Designing a minibinder for a PaaI family thioesterase

How can a small protein grip a surface made partly of greasy side chains and partly of polar backbone? This site on a PaaI family thioesterase from Sporichthya offers strands rich in alanine and other nonpolar residues, beside a loop bearing arginine. Covering nonpolar surface is favorable, but buried polar groups need partners to replace the water they lose. The structures and binding effects here are a model's plausible estimates, not measurements.

Target: MSNQTLEPLEPELEHLHNRPGPQAPSAEWAEWANGTPQLRGLGIECTAAADGTAEFTVSSVPYVPNPNGSVNGGMLSAIADQVMGVLTAMACPPGYLAATASLHIQFHRPAHAPLDVRGALLPGGSRVKFVEVVIRDRTGEHCATAQGTMIVGGAARPESGESR

Starting binder: SEFDEPPSEEDKRILRRLIAETEAFIAEAEAAGISADDVPPPGVGWSPLSARQFLDFLRRTLAA

Modelled complex:
């Protein structure tokens, strides 16, 4: 009978700890965000980050579009969730974990890649963060709005010694 | 830093509500024969955390 105590993946923990300093320029924060594997898996690139906001582009979505060529709504939701997670991580101390408690998304119009995605932290507390995401498509139209509640906690008791 | 302090009263209120909702969701799932380790948390349909892991995370966060 094996022990199924799942440890966080070592590269993900190192990434959370290796964040830029608080005064680092936007480009350095964007590069840090782009080191997040989940962004690459969804075709998301961070292009700017500052002061509780971040800008992203999605040149092409790595999933089959709807019959009319628009981006699938589930993919827009996944993009919004990952953007919220990265933005929240930027606002927390190194090594803090963030989990999505809820995500609400409104689809206003069909969205055709490339996408322009903007995330912003809303007023909230230290442990409960509220985030808004706006998705615009290649026509410049506002296609979707998402809002999420993110829970932030200190790292779980980590040091199980040097073997991970 | 704000993270050296305990959660605010507003954070605690929200955390307690989420804990209660997650506990109820887990009880319903388990009564239907579905383990809390095998479903995502309520309110998010997709999560790297199971409902049980999320409940544990909420509880630790409230206790900080």
């Amino acid at each position: 009978m094996s022990n199924q105590t799942l440890e966080p993946l070592e590269p993900e923990l190192e990434h959370l700890h290796n964040r830029p300093g608080p005064q680092a320029p936007s480009a350095e924060w964007a590069e840090w965000a782009n080191g997040t594997p989940q962004l690459r898996g969804l075709g998301i690139e961070c292009t700017a980050a500052a002061d509780g906001t971040a800008e992203f582009t999605v040149s092409s979505v790595p999933y089959v579009p709807n019959p009319n060529g628009s981006v699938n709504g589930g993919m827009l939701s996944a993009i919004a969730d990952q953007v919220m997670g990265v933005l929240t991580a930027m606002a927390c101390p190194p090594g803090y974990l963030a989990a999505t408690a809820s995500l609400h998304i409104q689809f206003h119009r069909p969205a055709h890649a490339p996408l322009d995605v903007r995330g912003a932290l809303l007023p909230g507390g230290s442990r409960v963060k509220f985030v808004e995401v706006v998705i615009r498509d290649r026509t410049g139209e506002h296609c979707a709005t998402a809002q999420g509640t993110m829970i932030v906690g200190g790292a779980a008791r980590p040091e199980s010694g040097e073997s991970r | 830093s704000e993270f050296d302090e305990p959660p605010s009263e507003e954070d605690k209120r929200i955390l307690r509500r989420l804990i209660a909702e997650t506990e109820a969701f887990i009880a319903e799932a388990e009564a239907a024969g579905i383990s809390a380790d095998d479903v995502p948390p309520p309110g998010v349909g997709w999560s790297p955390l199971s409902a049980r892991q999320f409940l544990d995370f909420l509880r630790r966060t409230l206790a900080a």

Replacements are always in the 64-residue binder. Higher residue numbers belong to the target, and lower ones to the binder unless marked. Each step modifies the running best, initially the starting binder, and is compared with it.

Step 1. What do F3Q, E5T, P7V and L49F do?

Result: Predicted binding is greatly reduced, with no reliable pose. In the binder's opening loop, F3 lay against target C92, P93 and Y96, while E5 and P7 met R127; L49 only grazed A99. Polar glutamine may suit F3's niche poorly, but its effect is not isolated.

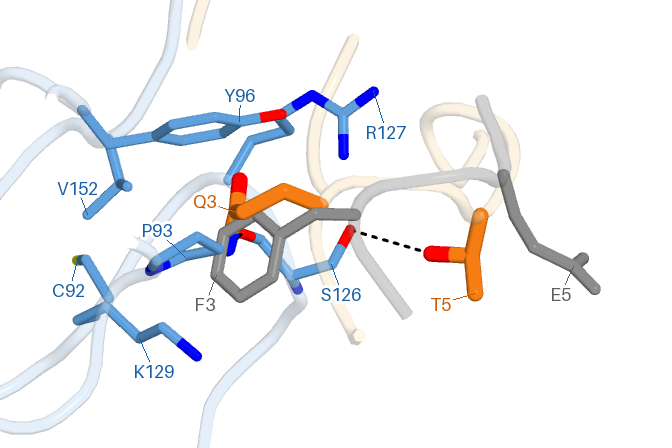
F3Q and E5T near target P93, Y96 and R127, with old side chains gray, new ones orange and target residues blue. The close-ups each come from a single predicted structure, whose polar contacts are dashed; some don't hold up in repeat predictions, and the text doesn't count them.

Step 2. How do P6G and L15K fare?

Result: They sharply reduce predicted binding and leave the pose uncertain. P6 hardly met R127, but L15, in helix 1, rested on target V128 and I151. Lysine would bring charge to that greasy patch.

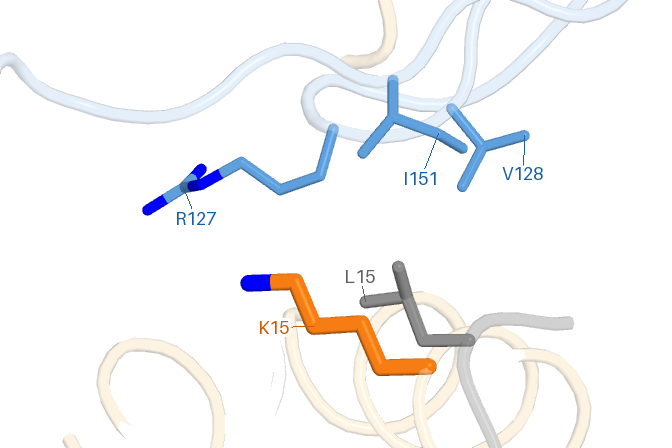
L15K, overlaid on the earlier pose, near target V128 and I151.

Step 3. What follows from D11E and W46F?

Result: Predicted binding is essentially unchanged. In helix 1, E11 keeps aspartate's hydrogen bonds to the target backbone at S126 and R127 and adds V128. Loop residue 46 newly touches D81. The extra contacts bring no clear benefit, and the running best stays.

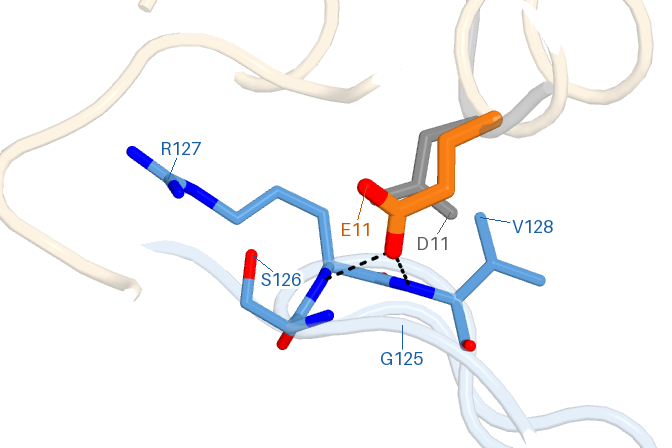
D11E beside target G125, S126, R127 and V128.

Step 4. What about L18G with L58F?

Result: Predicted binding is much reduced, and no dependable pose emerges. L18 in helix 1 and L58 in helix 2 both met target I151, with L18 also covering A101. Glycine removes packing and can loosen a helix, while phenylalanine may crowd its neighbors.

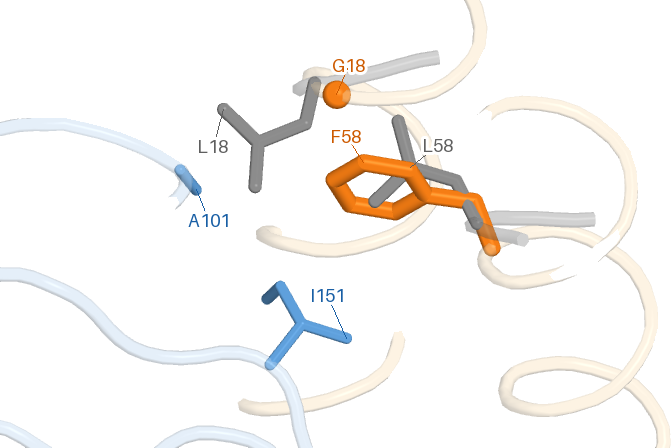
L58F and L18G near target A101 and I151.

Step 5. What happens with F3I and L15E?

Result: There is a large reduction in predicted binding, with the placement unresolved. Isoleucine removes the ring beside target Y96, and glutamate puts charge where leucine met V128 and I151. With step 2, this suggests that position 15 tolerates neither charge, though neither was tried alone.

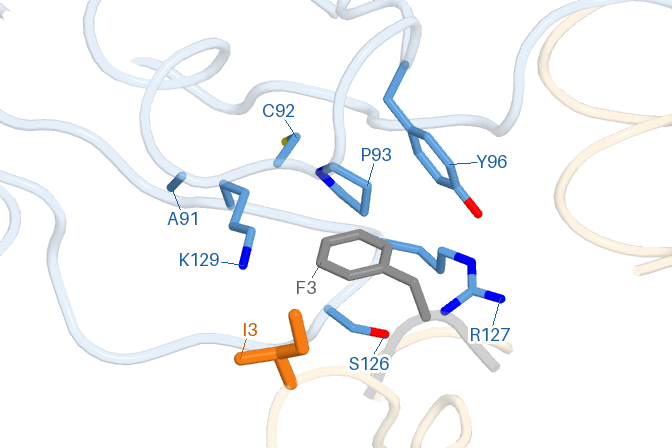
F3I, overlaid on the earlier pose, near target C92, P93 and Y96.

Step 6. How does the binder respond to E2Q, F3L, P6R and I14H?

Result: Predicted binding is reduced. Neutral Q2 loses the salt bridge to target K129, and L3 merely brushes Y96. R6 still grazes R127, and H14 still meets V128. The opening loop's weaker hold plausibly outweighs new hydrogen bonds from D11.

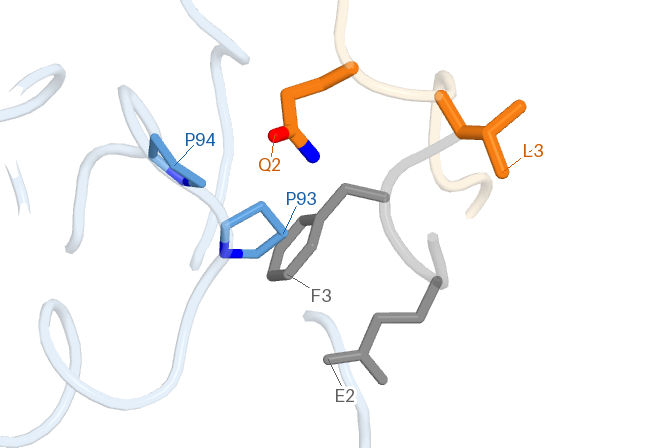
F3L and E2Q near target P93 and P94, with the old binder overlaid on the new pose.

Step 7. What do P7Q and F57N do?

Result: Predicted binding is heavily reduced, without a trustworthy pose. P7 leaned on target R127, and F57, in helix 2, spanned L97, A99 and I151 through G153. Small, polar asparagine probably cannot cover so broad a patch.

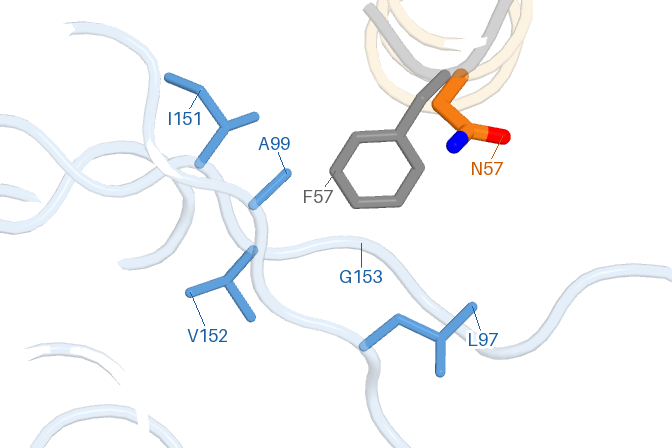
F57N, overlaid on the earlier pose, near target L97, A99 and I151.

Step 8. How do V44D and T61V fare?

Result: Predicted binding is improved, making this the running best. Loop residue 44 leaves target T100 and A101 and only skims L103. V61, in helix 2, keeps threonine's contacts with R127 and I151. Trading a hydroxyl for a methyl may suit that spot, though either replacement could be responsible.

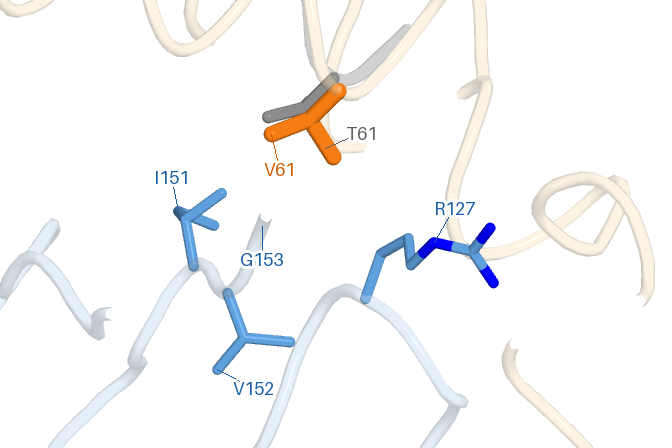
T61V beside target R127 and I151.

Step 9. What follows from F54L and F57Y?

Result: The pair reduces predicted binding. In helix 2, L54 keeps target A101 but loses A99. Y57 gains hydrogen bonds to the backbone of L97, I151 and G153, yet loses V152, and R60 loses its bond to G154. The new bonds may not repay the cost of burying a hydroxyl.

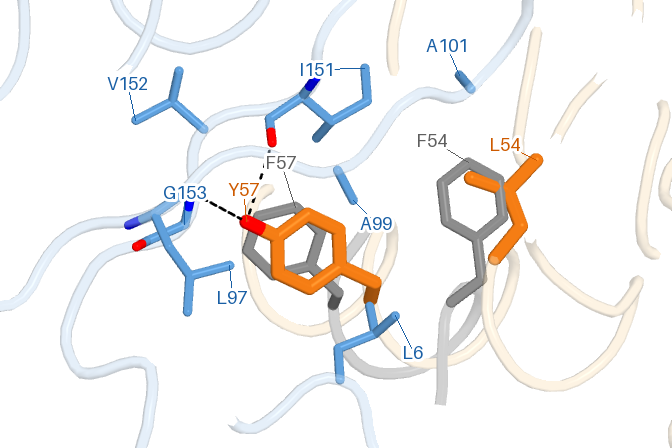
F57Y and F54L near target L97, A99, A101 and I151.

Step 10. What about F3I, L18W, G45A and L49M?

Result: Predicted binding is about the same, and nothing carries forward. I3 retains target P93, Y96 and R127, and W18 trades I151 for S102. In the loop between the helices, A45 loses glycine's faint contacts while M49 settles on A99. Isoleucine's acceptability here points further toward L15E in step 5.

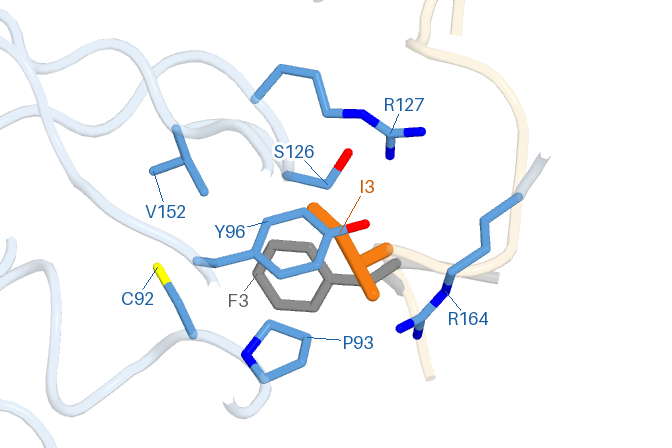
F3I near target P93, Y96 and R127.

Step 11. What happens with F3L, D11S, F57P and R60D?

Result: Predicted binding is drastically reduced, and the pose is in doubt. The replacements alter F3's packing on target P93, D11's backbone bonds, F57's broad contact and R60's bond to G154. Proline may also distort helix 2; no single cause can be separated.

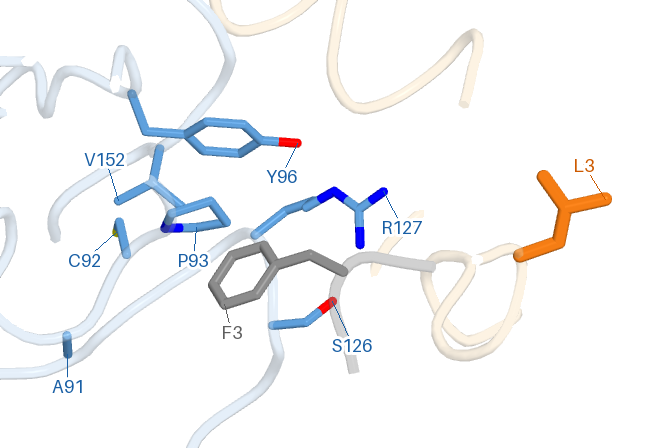
F3L, overlaid on the earlier pose, near target C92, P93 and Y96.

Step 12. How do D11E, R17A, F57L and R60E fare?

Result: They leave predicted binding reduced. E11 preserves the backbone bonds, and position 17 has no lasting contact either way. L57 no longer reaches target L97, A99 or V152, and E60 loses the G154 bond. Helix 2 is the likelier source of the loss.

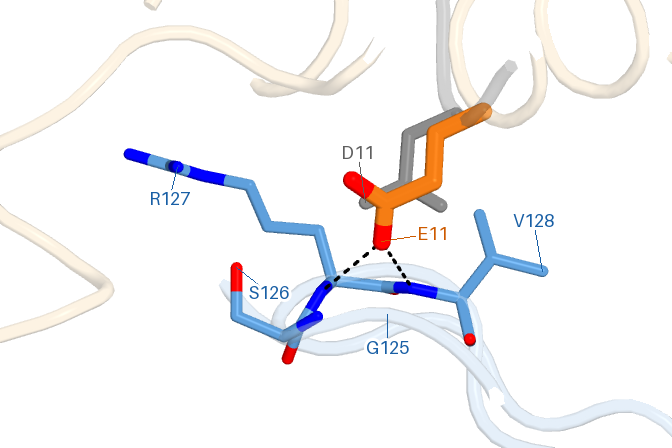
D11E near target S126, R127 and V128.

Step 13. What do F57Y and R60K do?

Result: Predicted binding is reduced. Y57 again bonds to the target backbone but stops packing against L97 and V152. K60 keeps arginine's charge without its G154 bond or A156 contact. With step 9, this hints that position 57 prefers a ring without a hydroxyl.

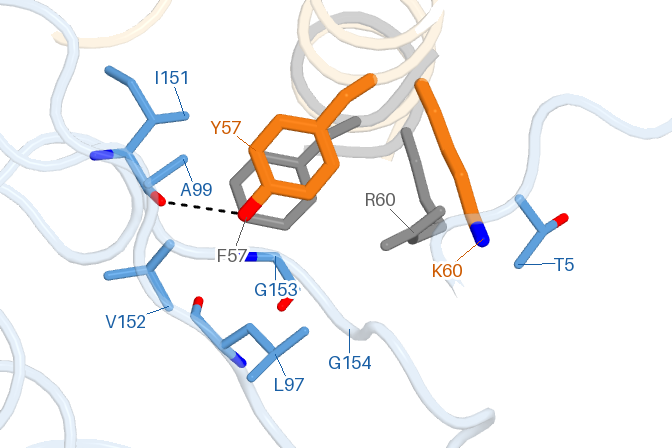
F57Y and R60K near target L97, I151, G153 and G154.

Step 14. What follows from D44V and F54Y?

Result: A reduction in predicted binding follows. Y54 keeps phenylalanine's contacts with target A99 and A101, V44 only skims S102 and L103, and D11 loses G125. These small shifts do not clearly explain the outcome.

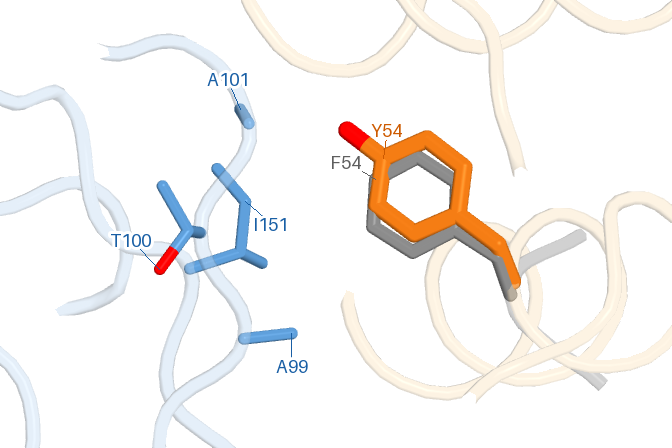
F54Y beside target A99 and A101.

Step 15. What about P6W and L18W?

Result: Predicted binding is severely reduced, with no settled pose. P6 only brushed target R127, while L18 covered A101 and I151. Since W18 was accommodated in step 10, suspicion falls on replacing the loop's rigid proline with bulky tryptophan.

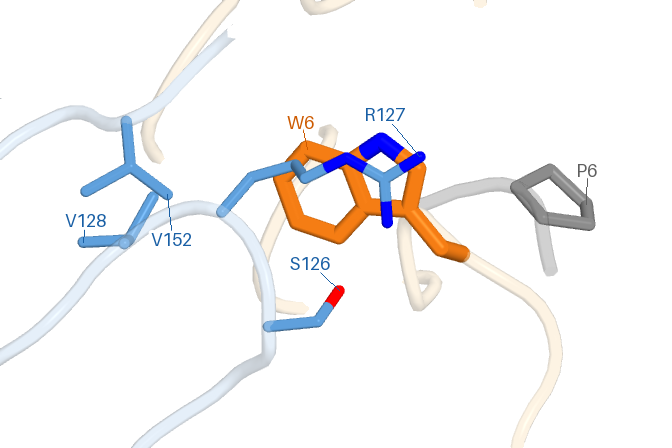
P6W, overlaid on the earlier pose, near target S126, R127 and V128.

Step 16. What happens with D37S and F54Y?

Result: The pair improves predicted binding and becomes the running best. Loop position 37 makes no lasting target contact before or after, and Y54 keeps A99 but loses A101, so contacts do not explain the gain. Tyrosine appears acceptable here, casting suspicion on D44V in step 14.

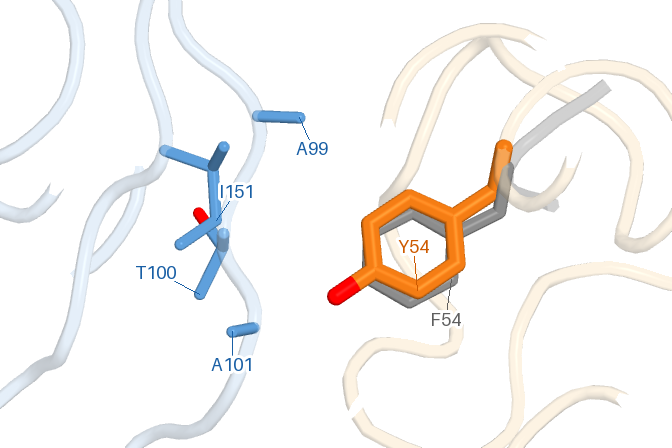
F54Y near target A99, T100 and A101.

Step 17. How do R17A, G43A, P48G and S50N fare?

Result: Predicted binding is improved, and all four enter the running best. Positions 17, 48 and 50 remain without steady target contacts, and A43, like glycine, touches only lightly. The pose shifts, however: D44 now rests on A99 and hydrogen-bonds to the side chain and backbone of target T100. The replacements may help by reshaping the loop between the helices.

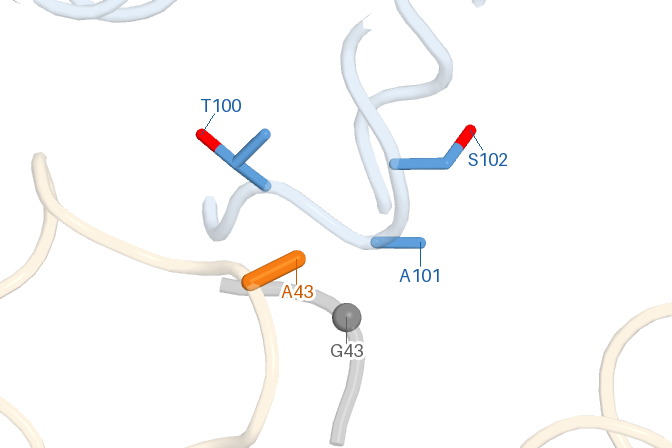
G43A beside target T100, A101 and S102.

Step 18. What do D11E, D44N, Y54F and R60E do?

Result: Predicted binding is greatly reduced. E11 keeps its backbone bonds and F54 regains target A101, but E60 leaves A156. N44 loses the T100 bonds, while G45 loses backbone bonds to D81 and Q82, and W46 to target Q38. Aspartate may anchor this loop despite the like charge of nearby D81, though D44N is not isolated.

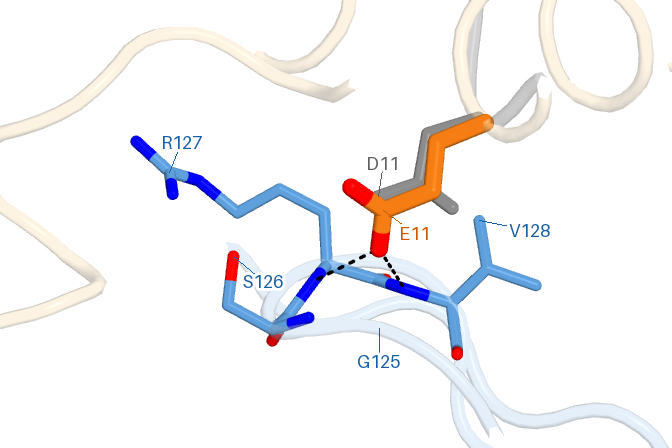
D11E alongside target G125 through V128.

The overall best comes from step 17 and carries R17A, D37S, G43A, V44D, P48G, S50N, F54Y and T61V. Its predicted binding is greatly improved over the start, with a confidently modelled interface.

Final binder: SEFDEPPSEEDKRILRALIAETEAFIAEAEAAGISASDVPPPADGWSGLNARQYLDFLRRVLAA

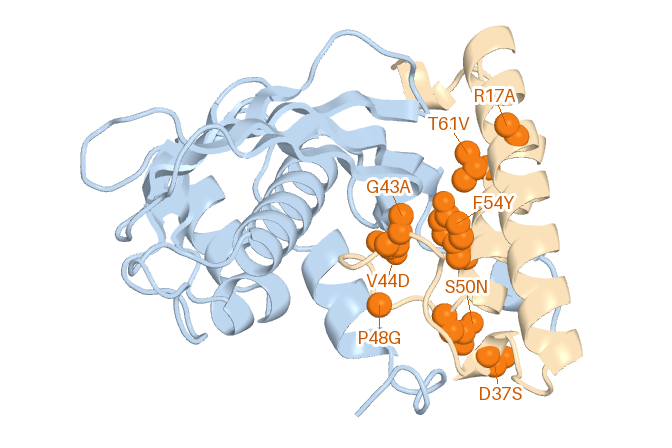
The whole final complex, with the target pale blue, the binder pale orange and side chains that differ from the start as orange spheres.

What does this target want? The predictions favor nonpolar cover for its strands: phenylalanine at binder position 57 across L97, A99 and I151, leucine at 15 and 58, a large hydrophobic residue at 18, valine at 61 and an aromatic ring at 54. Position 3 suits phenylalanine or isoleucine against P93 and Y96.

Around that core, they favor E2 paired with target K129, an acidic residue at 11 bonding to the S126 and R127 backbone, arginine at 60, and aspartate at 44 engaging T100, with G45 and W46 seated alongside. They disfavor charge at 15, smaller or more polar residues at 57, and loss of the prolines at 6 and 7. Because the replacements came in groups, each preference remains an inference.